# Reading an antibody interface on a bacterial mRNA interferase

The target is a bacterial mRNA interferase, or possibly one domain of it: MLNSGDVVTLDLGPPSGREAGRRRPAVVVTAERLLETSPSVVHVVPLTTTLRGFGSEVAIEPDGSNGLRRPSAAQCQHVRAVSIDRVDRIVGNVGSIVLAEIRETLGLILDIPS

The starting binder is an antibody Fv with a heavy and a light chain: VH: QVQLVQSGAEVKKPGESVKVSCKASGYNFTDLDIHWVRQAPGQGLEWMGWIFALNGRTQYNEKFKGRVTITADKSTSTAYMELSSLRSEDTAVYYCARDRNGLDYWGQGTTVTVSS VL: DIQMTQSPSSLSASVGDRVTITCKASQNIDEDLAWYQQKPGKAPKLLISSADVLESGVPSRFSGSGSGTDFTLTISSLQPEDFATYFCQQDWTFVFTFGQGTKVEIK

Structure prediction before any mutation:
């Protein structure tokens, strides 16, 4: 079962059936209550090691629990829904503090009242 | 302790099938992929495919697609690799390995010998 | 599929030598490169992940470097127990590929 804040790998699939899909790390941001229903679609924020300091990105340092190997940024501006079948490998979890930062940033991007 | 324990050596004839097991312990089996890698005598490592036990999704090396089937039993934390239509060139040691950030734990290997 | 080409195929070196093994990818794989050591009759052992991250319990004389297409494994001072075959492997895609291996022999 996936949990909110899990660090996973996305299978983005090849443009054609002959090429292997690129692996892309991401953070699961779907509400825990929704994940408990075993949904077919989940919401993820892609991770990048290209650190640009954008206000829409949350910096995440490797901490042994999150499974990250390098300093990364959660690109909240690129939040997306994916089929759960494209989610693979659960290498760690970002923890409640970082997850809250990601969700706060998403709220700002989506103009969600606080 | 993470452990991957494989089934024992097999001797097969051409045209038969072999099914190798890999029992995982010491971690949540459904969190991570199990890969199968083989090595013919005196040769390098050849990746065969993987399974993600949480949802049963697989990926295969095209070289073996049609002959290889990788499955998992979540209740016993065991992955399986079945190779059909065996040929003499399938003689190899077959390994299972866990993928977390690289193939960090490997089984002991299963020798499969295909001879007439 | 992404081809991984190692150089050299084999080498001989003395205890204490600095040994360098290279791995070249047929396309950009960023830092998604692992190095394995395999001794005769044993399963491979992960040494380095993500191009340069040393795995727990691996001696500090091993190091990795590189990004994109060109990667290097270095043994700063070769020891008798480092006699083995070394493999690189890319995990940039879900179809994994290994280099052909580099056999390190001690003179």
């Amino acid at each position: 079962m996936l949990n909110s804040g899990d660090v996973v790998t996305l299978d983005l699939g090849p443009p054609s059936g002959r090429e292997a899909g690129r692996r892309r790390p991401a953070v699961v941001v779907t509400a825990e209550r929704l994940l408990e229903t075993s949904p077919s679609v989940v919401h993820v924020v892609p991770l990048t090691t290209t650190l640009r300091g954008f206000g829409s990105e949350v910096a995440i340092e490797p901490d042994g629990s999150n499974g990250l190997r390098r300093p990364s940024a959660a690109q909240c501006q690129h939040v997306r829904a994916v089929s759960i079948d494209r989610v693979d490998r659960i290498v760690g979890n970002v923890g409640s503090i970082v997850l809250a930062e990601i969700r706060e940033t998403l709220g700002l991007i989506l103009d969600i009242p606080s | 302790q993470v452990q991957l324990v494989q089934s024992g050596a097999e001797v097969k004839k051409p045209g038969e099938s072999v099914k190798v097991s890999c029992k995982a312990s010491g971690y949540n089996f459904t969190d991570l992929d199990i890969h199968w890698v083989r090595q013919a005598p005196g040769q390098g490592l050849e990746w065969m495919g993987w399974i993600f036990a949480l949802n049963g999704r697989t990926q295969y090396n095209e070289k073996f697609k049609g002959r290889v089937t990788i499955t998992a039993d979540k209740s016993t934390s065991t992955a399986y690799m079945e190779l059909s239509s065996l040929r003499s060139e399938d003689t190899a040691v077959y390994y299972c390995a866990r993928d977390r950030n690289g193939l960090d734990y490997w089984g002991q290997g299963t020798t499969v010998t295909v001879s007439s | 599929d992404i081809q991984m080409t190692q150089s050299p195929s084999s080498l001989s070196a003395s205890v204490g030598d600095r040994v360098t093994i290279t791995c070249k990818a047929s396309q950009n794989i960023d830092e998604d490169l692992a190095w394995y050591q395999q001794k005769p009759g044993k399963a491979p052992k992960l040494l380095i992940s993500s191009a340069d991250v040393l795995e727990s319990g691996v001696p500090s004389r091993f190091s990795g470097s590189g990004s994109g297409t060109d990667f290097t494994l270095t043994i700063s001072s070769l020891q008798p127990e480092d006699f083995a075959t070394y493999f690189c492997q890319q995990d940039w895609t879900f179809v994994f590929t290994f280099g052909q291996g580099t056999k390190v022999e001690i003179k």

The site lies mostly on target loops rich in arginine. One stretch carries Arg22 and Arg23, another carries Arg69 and Arg70, and a third runs from Val87 to Ile90, with the acidic Asp88 beside Arg89. Antibody residues are labelled heavy or light and are numbered sequentially along each chain, not by an antibody convention. Residues without a chain label belong to the target.

All structures here are computed, and every effect on binding is a prediction rather than a measurement. Each design makes one mutation in the best design so far and is compared with it.

## 1. Lysine in place of light Thr93

Light Thr93, in CDR-L3, rests against the target's Ala20. What happens when this small side chain becomes a long, positive lysine?

Computed binding goes down sharply, and the starting design stays. The mutant has no reliable predicted placement on the target, so its contacts cannot be read. Lysine may fit poorly here, and its charge could be unwelcome near Arg22 and Arg23.

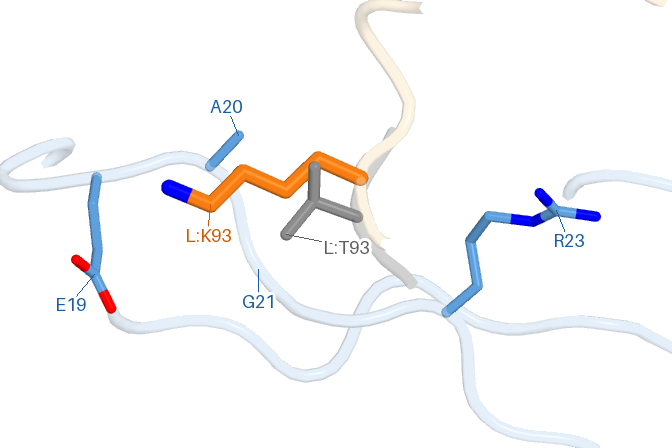
Lysine in place of light Thr93 near target Glu19, Ala20, Gly21 and Arg23, with the old side chain gray, the new one orange and target residues blue. In every panel, a dashed line is a polar contact in that particular model; only those that persist from model to model count as bonds in the text.

## 2. Aspartate in place of light Phe96

The ring of light Phe96 lies against the target's Arg23. Would an aspartate, offering the opposite charge to that arginine, serve better?

The design ranks far lower and is set aside, with no dependable binding geometry. An aromatic ring gives arginine a broad surface to lie on, and a short carboxylate probably cannot replace it.

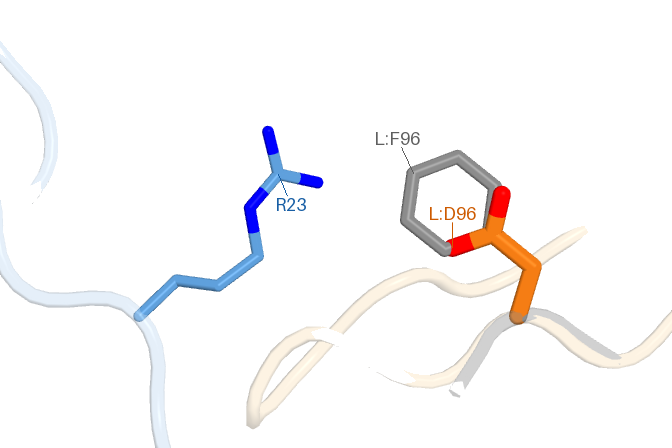
Aspartate in place of light Phe96 beside target Arg23, with the variant overlaid on the earlier design's pose.

## 3. Methionine in place of heavy Asp33

Heavy Asp33, in CDR-H1, touches the target's Arg89 but also sits near Asp88, which shares its negative charge. How does a neutral methionine fare?

It comes out far behind in the prediction and is dropped. The complex is too uncertain to inspect. Methionine removes the like-charge pairing, but it may be too long for the space.

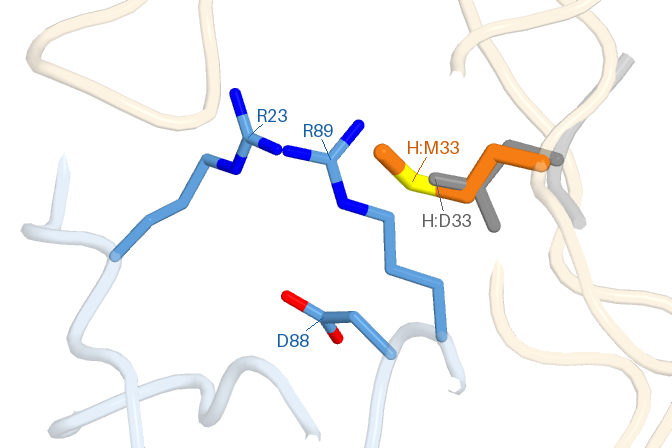
Methionine in place of heavy Asp33, with target Arg23, Asp88 and Arg89.

## 4. Serine in place of light Val95

Light Val95 also packs against the target's Ala20. Can a smaller, polar serine do the job?

The mutation is computed to be unfavorable, so valine stays. Serine only grazes Ala20, and light Thr93 loses its contact with that residue too. Valine's nonpolar bulk seems to help seat this part of CDR-L3.

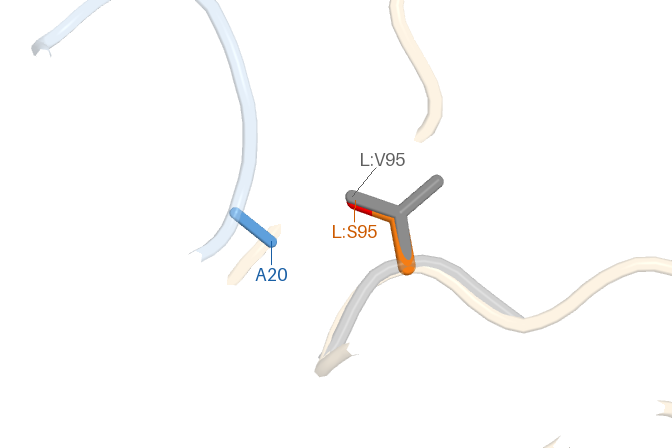
Serine in place of light Val95 beside target Ala20.

## 5. Tyrosine in place of light Asp52

In CDR-L2, light Asp52 forms a salt bridge with the target's Arg70. Is a tyrosine ring a good exchange for that charge?

The mutation is predicted to destabilize the complex greatly and is not kept. No trustworthy arrangement emerges. Losing the salt bridge is a plausible cause, though the added bulk could also matter.

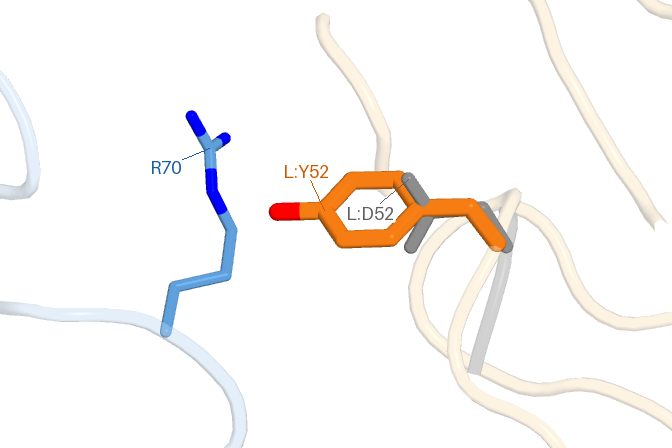
Tyrosine in place of light Asp52 beside target Arg70.

## 6. Leucine in place of heavy Asp99

Heavy Asp99, in CDR-H3, makes salt bridges to the target's Arg23 and Arg89 and packs against the latter. What does leucine, similar in shape but uncharged, do here?

Computed binding falls steeply, and aspartate remains. The prediction cannot place this antibody with confidence. Leucine would leave two neighboring positive charges without their shared partner, which likely explains the loss.

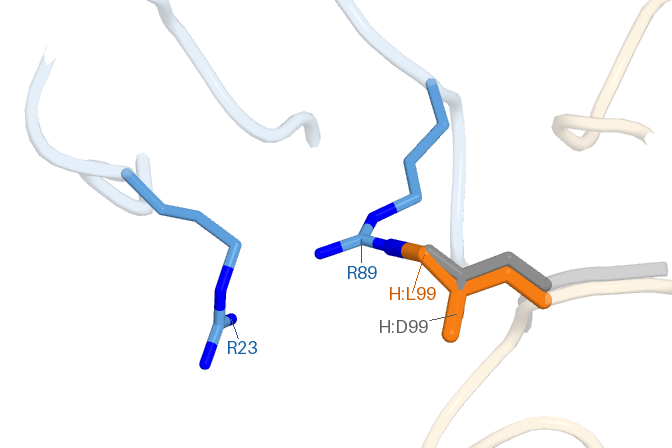
Leucine in place of heavy Asp99, with target Arg23 and Arg89.

## 7. Leucine in place of light Phe96

Light Phe96 still lies against the target's Arg23. Is leucine, hydrophobic but without a ring, enough?

This design ranks lower and is discarded, although the drop is smaller than with aspartate. Its placement is again uncertain. Together, the two substitutions suggest that hydrophobic bulk helps and that the flat ring adds something more.

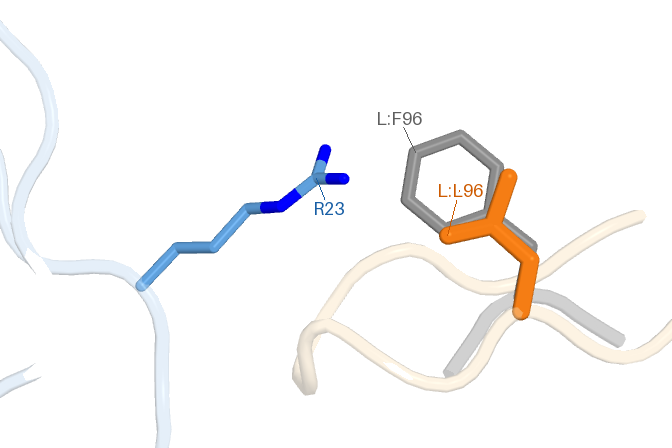
Leucine in place of light Phe96 beside target Arg23.

## 8. Valine in place of heavy Phe52

Heavy Phe52, in CDR-H2, spreads across the target's Val87, Asp88 and Arg89. What follows if it shrinks to valine?

The change is computed to be strongly unfavorable, leaving the starting design in front. There is no convincing complex to examine, but valine is probably too short to cover the stretch that the ring spans.

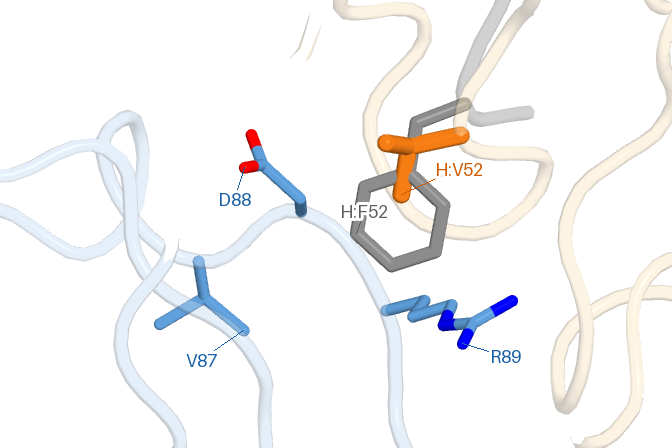
Valine in place of heavy Phe52, with target Val87, Asp88 and Arg89.

## 9. Arginine in place of heavy Asp99

Heavy Asp99 pairs with the target's Arg23 and Arg89, and Asp88 is nearby. How does the interface respond to an arginine here?

The design comes out far behind in the prediction and is abandoned, with its binding mode unresolved. Arginine would put a third positive charge between two others. Since neutral leucine also fares badly, the negative charge itself appears to matter.

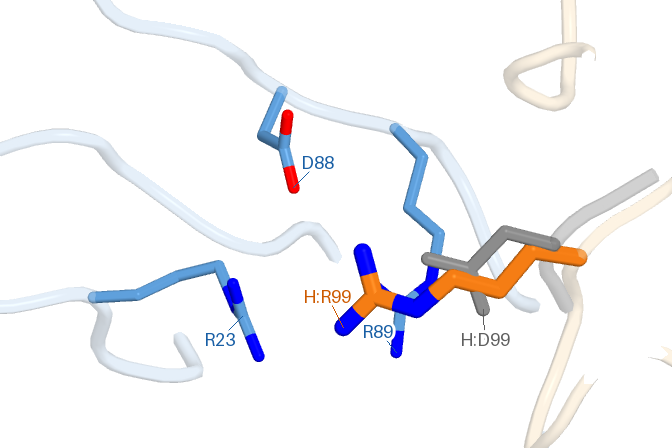
Arginine in place of heavy Asp99, with target Arg23, Asp88 and Arg89.

## 10. Tyrosine in place of light Glu31

Light Glu31, in CDR-L1, packs against the target's Arg70 without forming a salt bridge. What does a tyrosine make of this position?

Computed binding goes up, and this becomes the best design so far. Light Tyr31 also packs against Arg70, and its ring may be a better surface for the arginine. Unlike the change at light Asp52, this one gives up no salt bridge of its own.

Contacts shift elsewhere too. Heavy Trp50, Phe52 and Leu54 gain packing with Asp88, Ile90 and Leu2, respectively. Heavy Asp33 loses its packing on Arg89, heavy Arg100 loses a backbone hydrogen bond to that residue, and light Asp30 loses its salt bridge to Arg22. The gain therefore may not be purely local.

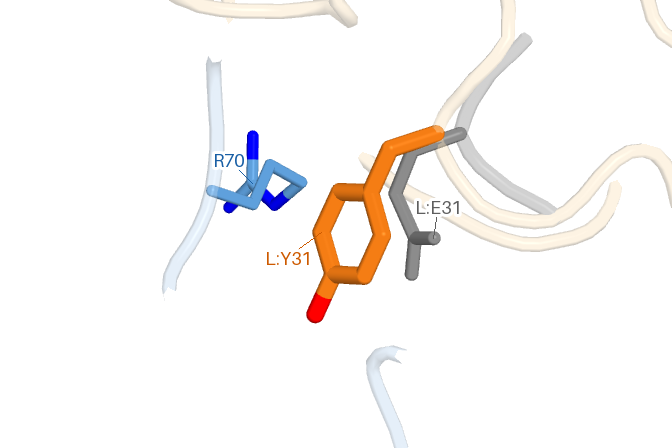
Tyrosine in place of light Glu31 beside target Arg70.

## 11. Aspartate in place of light Trp92

Light Trp92 leans on the target's Arg22, and its backbone hydrogen-bonds to the backbone of Arg23. What happens when the large ring gives way to a small acid?

The mutation is predicted to stabilize the complex and is carried forward with light Tyr31. Light Asp92 keeps the backbone hydrogen bond and makes salt bridges to both Arg22 and Arg24. Pairing with two arginines seems to be worth more here than packing against one.

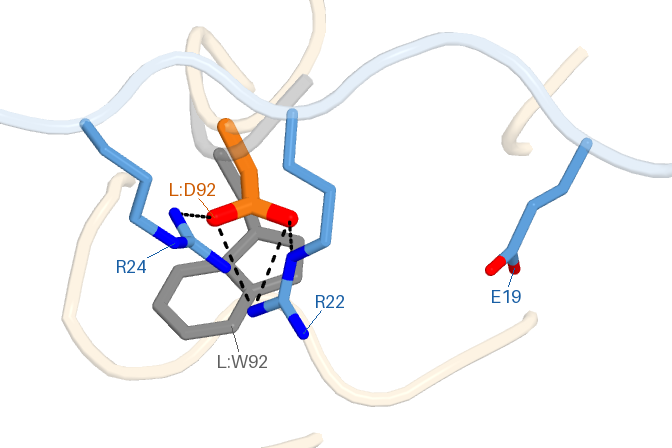
Aspartate in place of light Trp92, with target Glu19, Arg22 and Arg24.

## 12. Proline in place of heavy Asp33

In the best design so far, heavy Asp33 forms a salt bridge with the target's Arg23 and remains close to the like-charged Asp88. How does proline compare?

It ranks higher and joins the two retained mutations. Heavy Pro33 packs against Asp88 and Arg89. Elsewhere, light Asp91 gains a backbone hydrogen bond to Arg23, while light Phe94 loses one to Gly21.

Relief from repulsion and a snug fit may outweigh the lost salt bridge. Methionine also removes the charge yet ranks far lower, so proline's compact shape probably matters, although the two are tested in different backgrounds.

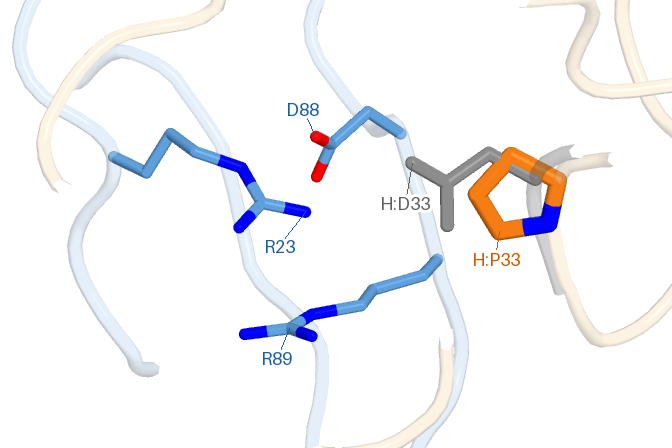
Proline in place of heavy Asp33, with target Arg23, Asp88 and Arg89.

## 13. Isoleucine in place of light Asp30

Light Asp30 now makes salt bridges to the target's Arg22 and Arg24. With light Asp92 serving the same pair, can it become isoleucine?

Computed binding goes down, so aspartate is retained. Isoleucine makes only glancing contact with the two arginines. Light Asp32 picks up a salt bridge to Arg24 and light Tyr31 gains contacts with the target's Thr49, while heavy Arg100 loses its hydrogen bond to the Gly64 backbone. The new contacts apparently do not make up for those lost.

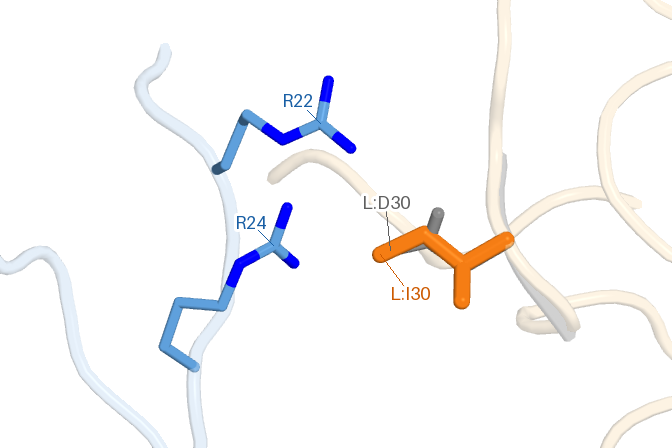
Isoleucine in place of light Asp30, with target Arg22 and Arg24.

## 14. Valine in place of light Thr93

At this stage light Thr93 only brushes the target's Gly21 and Arg23. Does it matter if valine, of nearly the same shape, takes over?

The design comes out far behind in the prediction and is not adopted. Valine packs against Arg22, and heavy Arg57 gains a salt bridge to Asp11. However, heavy Pro33 loses contact with Asp88, heavy Leu54 with Met1, and light Asp30 no longer pairs with Arg24.

These changes do not clearly explain so large a drop. Since lysine also fares badly, threonine may help shape CDR-L3.

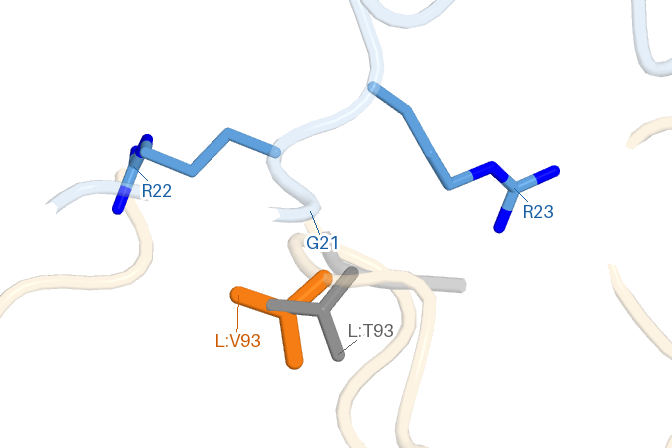
Valine in place of light Thr93, with target Gly21, Arg22 and Arg23.

## 15. Tyrosine in place of heavy Arg100

Heavy Arg100 hydrogen-bonds to the backbones of the target's Gly64 and Val91, packs against Val91, and uses its own backbone to bond with Arg89. Would tyrosine suit this positively charged site better?

The mutation is computed to be highly unfavorable, and arginine stays. The antibody shifts on the target, leaving tyrosine just skimming Arg69. Heavy Leu54 loses its packing with Met1 and Leu2, as does heavy Asp99 with Arg89. Arginine's reach and multiple hydrogen-bond donors probably help fix the antibody's position.

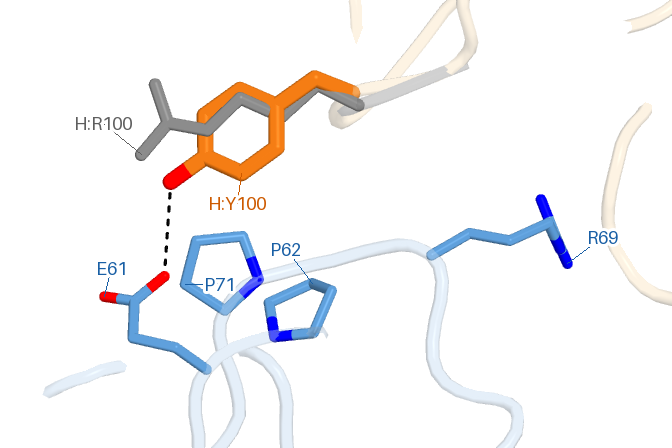
Tyrosine in place of heavy Arg100, with target Glu61, Pro62, Arg69 and Pro71, and the old binder overlaid on the new pose.

## 16. Tyrosine in place of heavy Arg57

Heavy Arg57, in CDR-H2, now packs against the target's Arg86 and hydrogen-bonds to its backbone. Can tyrosine stand in?

The design ranks far lower and is left behind, with no reliable picture of the complex. The stiffer ring may be unable to reach the backbone as the flexible arginine does.

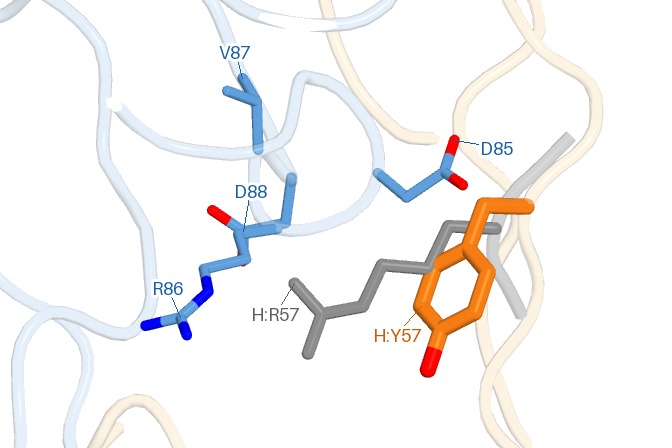
Tyrosine in place of heavy Arg57, with target Asp85, Arg86, Val87 and Asp88, and the variant overlaid on the earlier design's pose.

## The resulting antibody

The best design overall is design 12, which combines light Tyr31, light Asp92 and heavy Pro33. It ranks far higher than the starting antibody, and its interface is predicted with confidence.

Its sequence is: VH: QVQLVQSGAEVKKPGESVKVSCKASGYNFTDLPIHWVRQAPGQGLEWMGWIFALNGRTQYNEKFKGRVTITADKSTSTAYMELSSLRSEDTAVYYCARDRNGLDYWGQGTTVTVSS VL: DIQMTQSPSSLSASVGDRVTITCKASQNIDYDLAWYQQKPGKAPKLLISSADVLESGVPSRFSGSGSGTDFTLTISSLQPEDFATYFCQQDDTFVFTFGQGTKVEIK

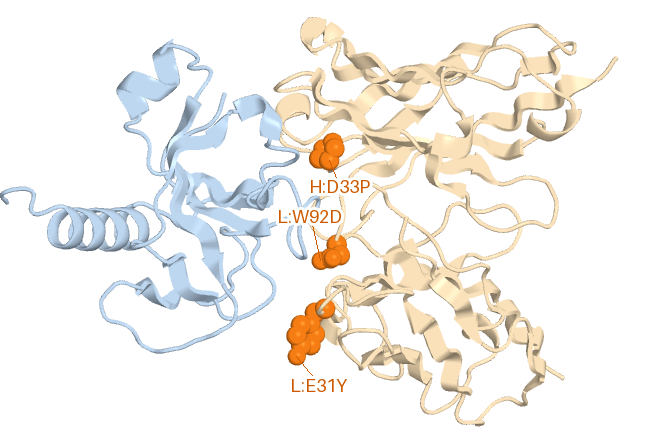
The whole final complex, with the target pale blue, the binder pale orange and the side chains that differ from the start as orange spheres.

## What this target wants from a binder

The predictions favor acids that pair directly with the target's arginines: heavy Asp99 with Arg23 and Arg89, light Asp30 and Asp92 with Arg22 and Arg24, and light Asp52 with Arg70. Light Asp91 and Glu55 make further salt bridges, and light Phe94 packs broadly, but those positions are untested.

Aromatic rings are favored at light 96 against Arg23, at light 31 against Arg70, and at heavy 52 across Val87 to Ile90. Compact, neutral proline is preferred at heavy 33 beside Asp88. Arginine is favored over tyrosine at heavy 57 and 100, where it bonds to the target's backbone, and CDR-L3 does best keeping light Thr93 and Val95.

The predictions argue against removing the acids that bridge these arginines, putting positive charge beside Arg23, shrinking the phenylalanines at heavy 52 and light 96, or placing a long side chain at heavy 33. An arginine on this target may prefer an acid from one direction and a ring from another, so the choice depends on where each binder residue sits.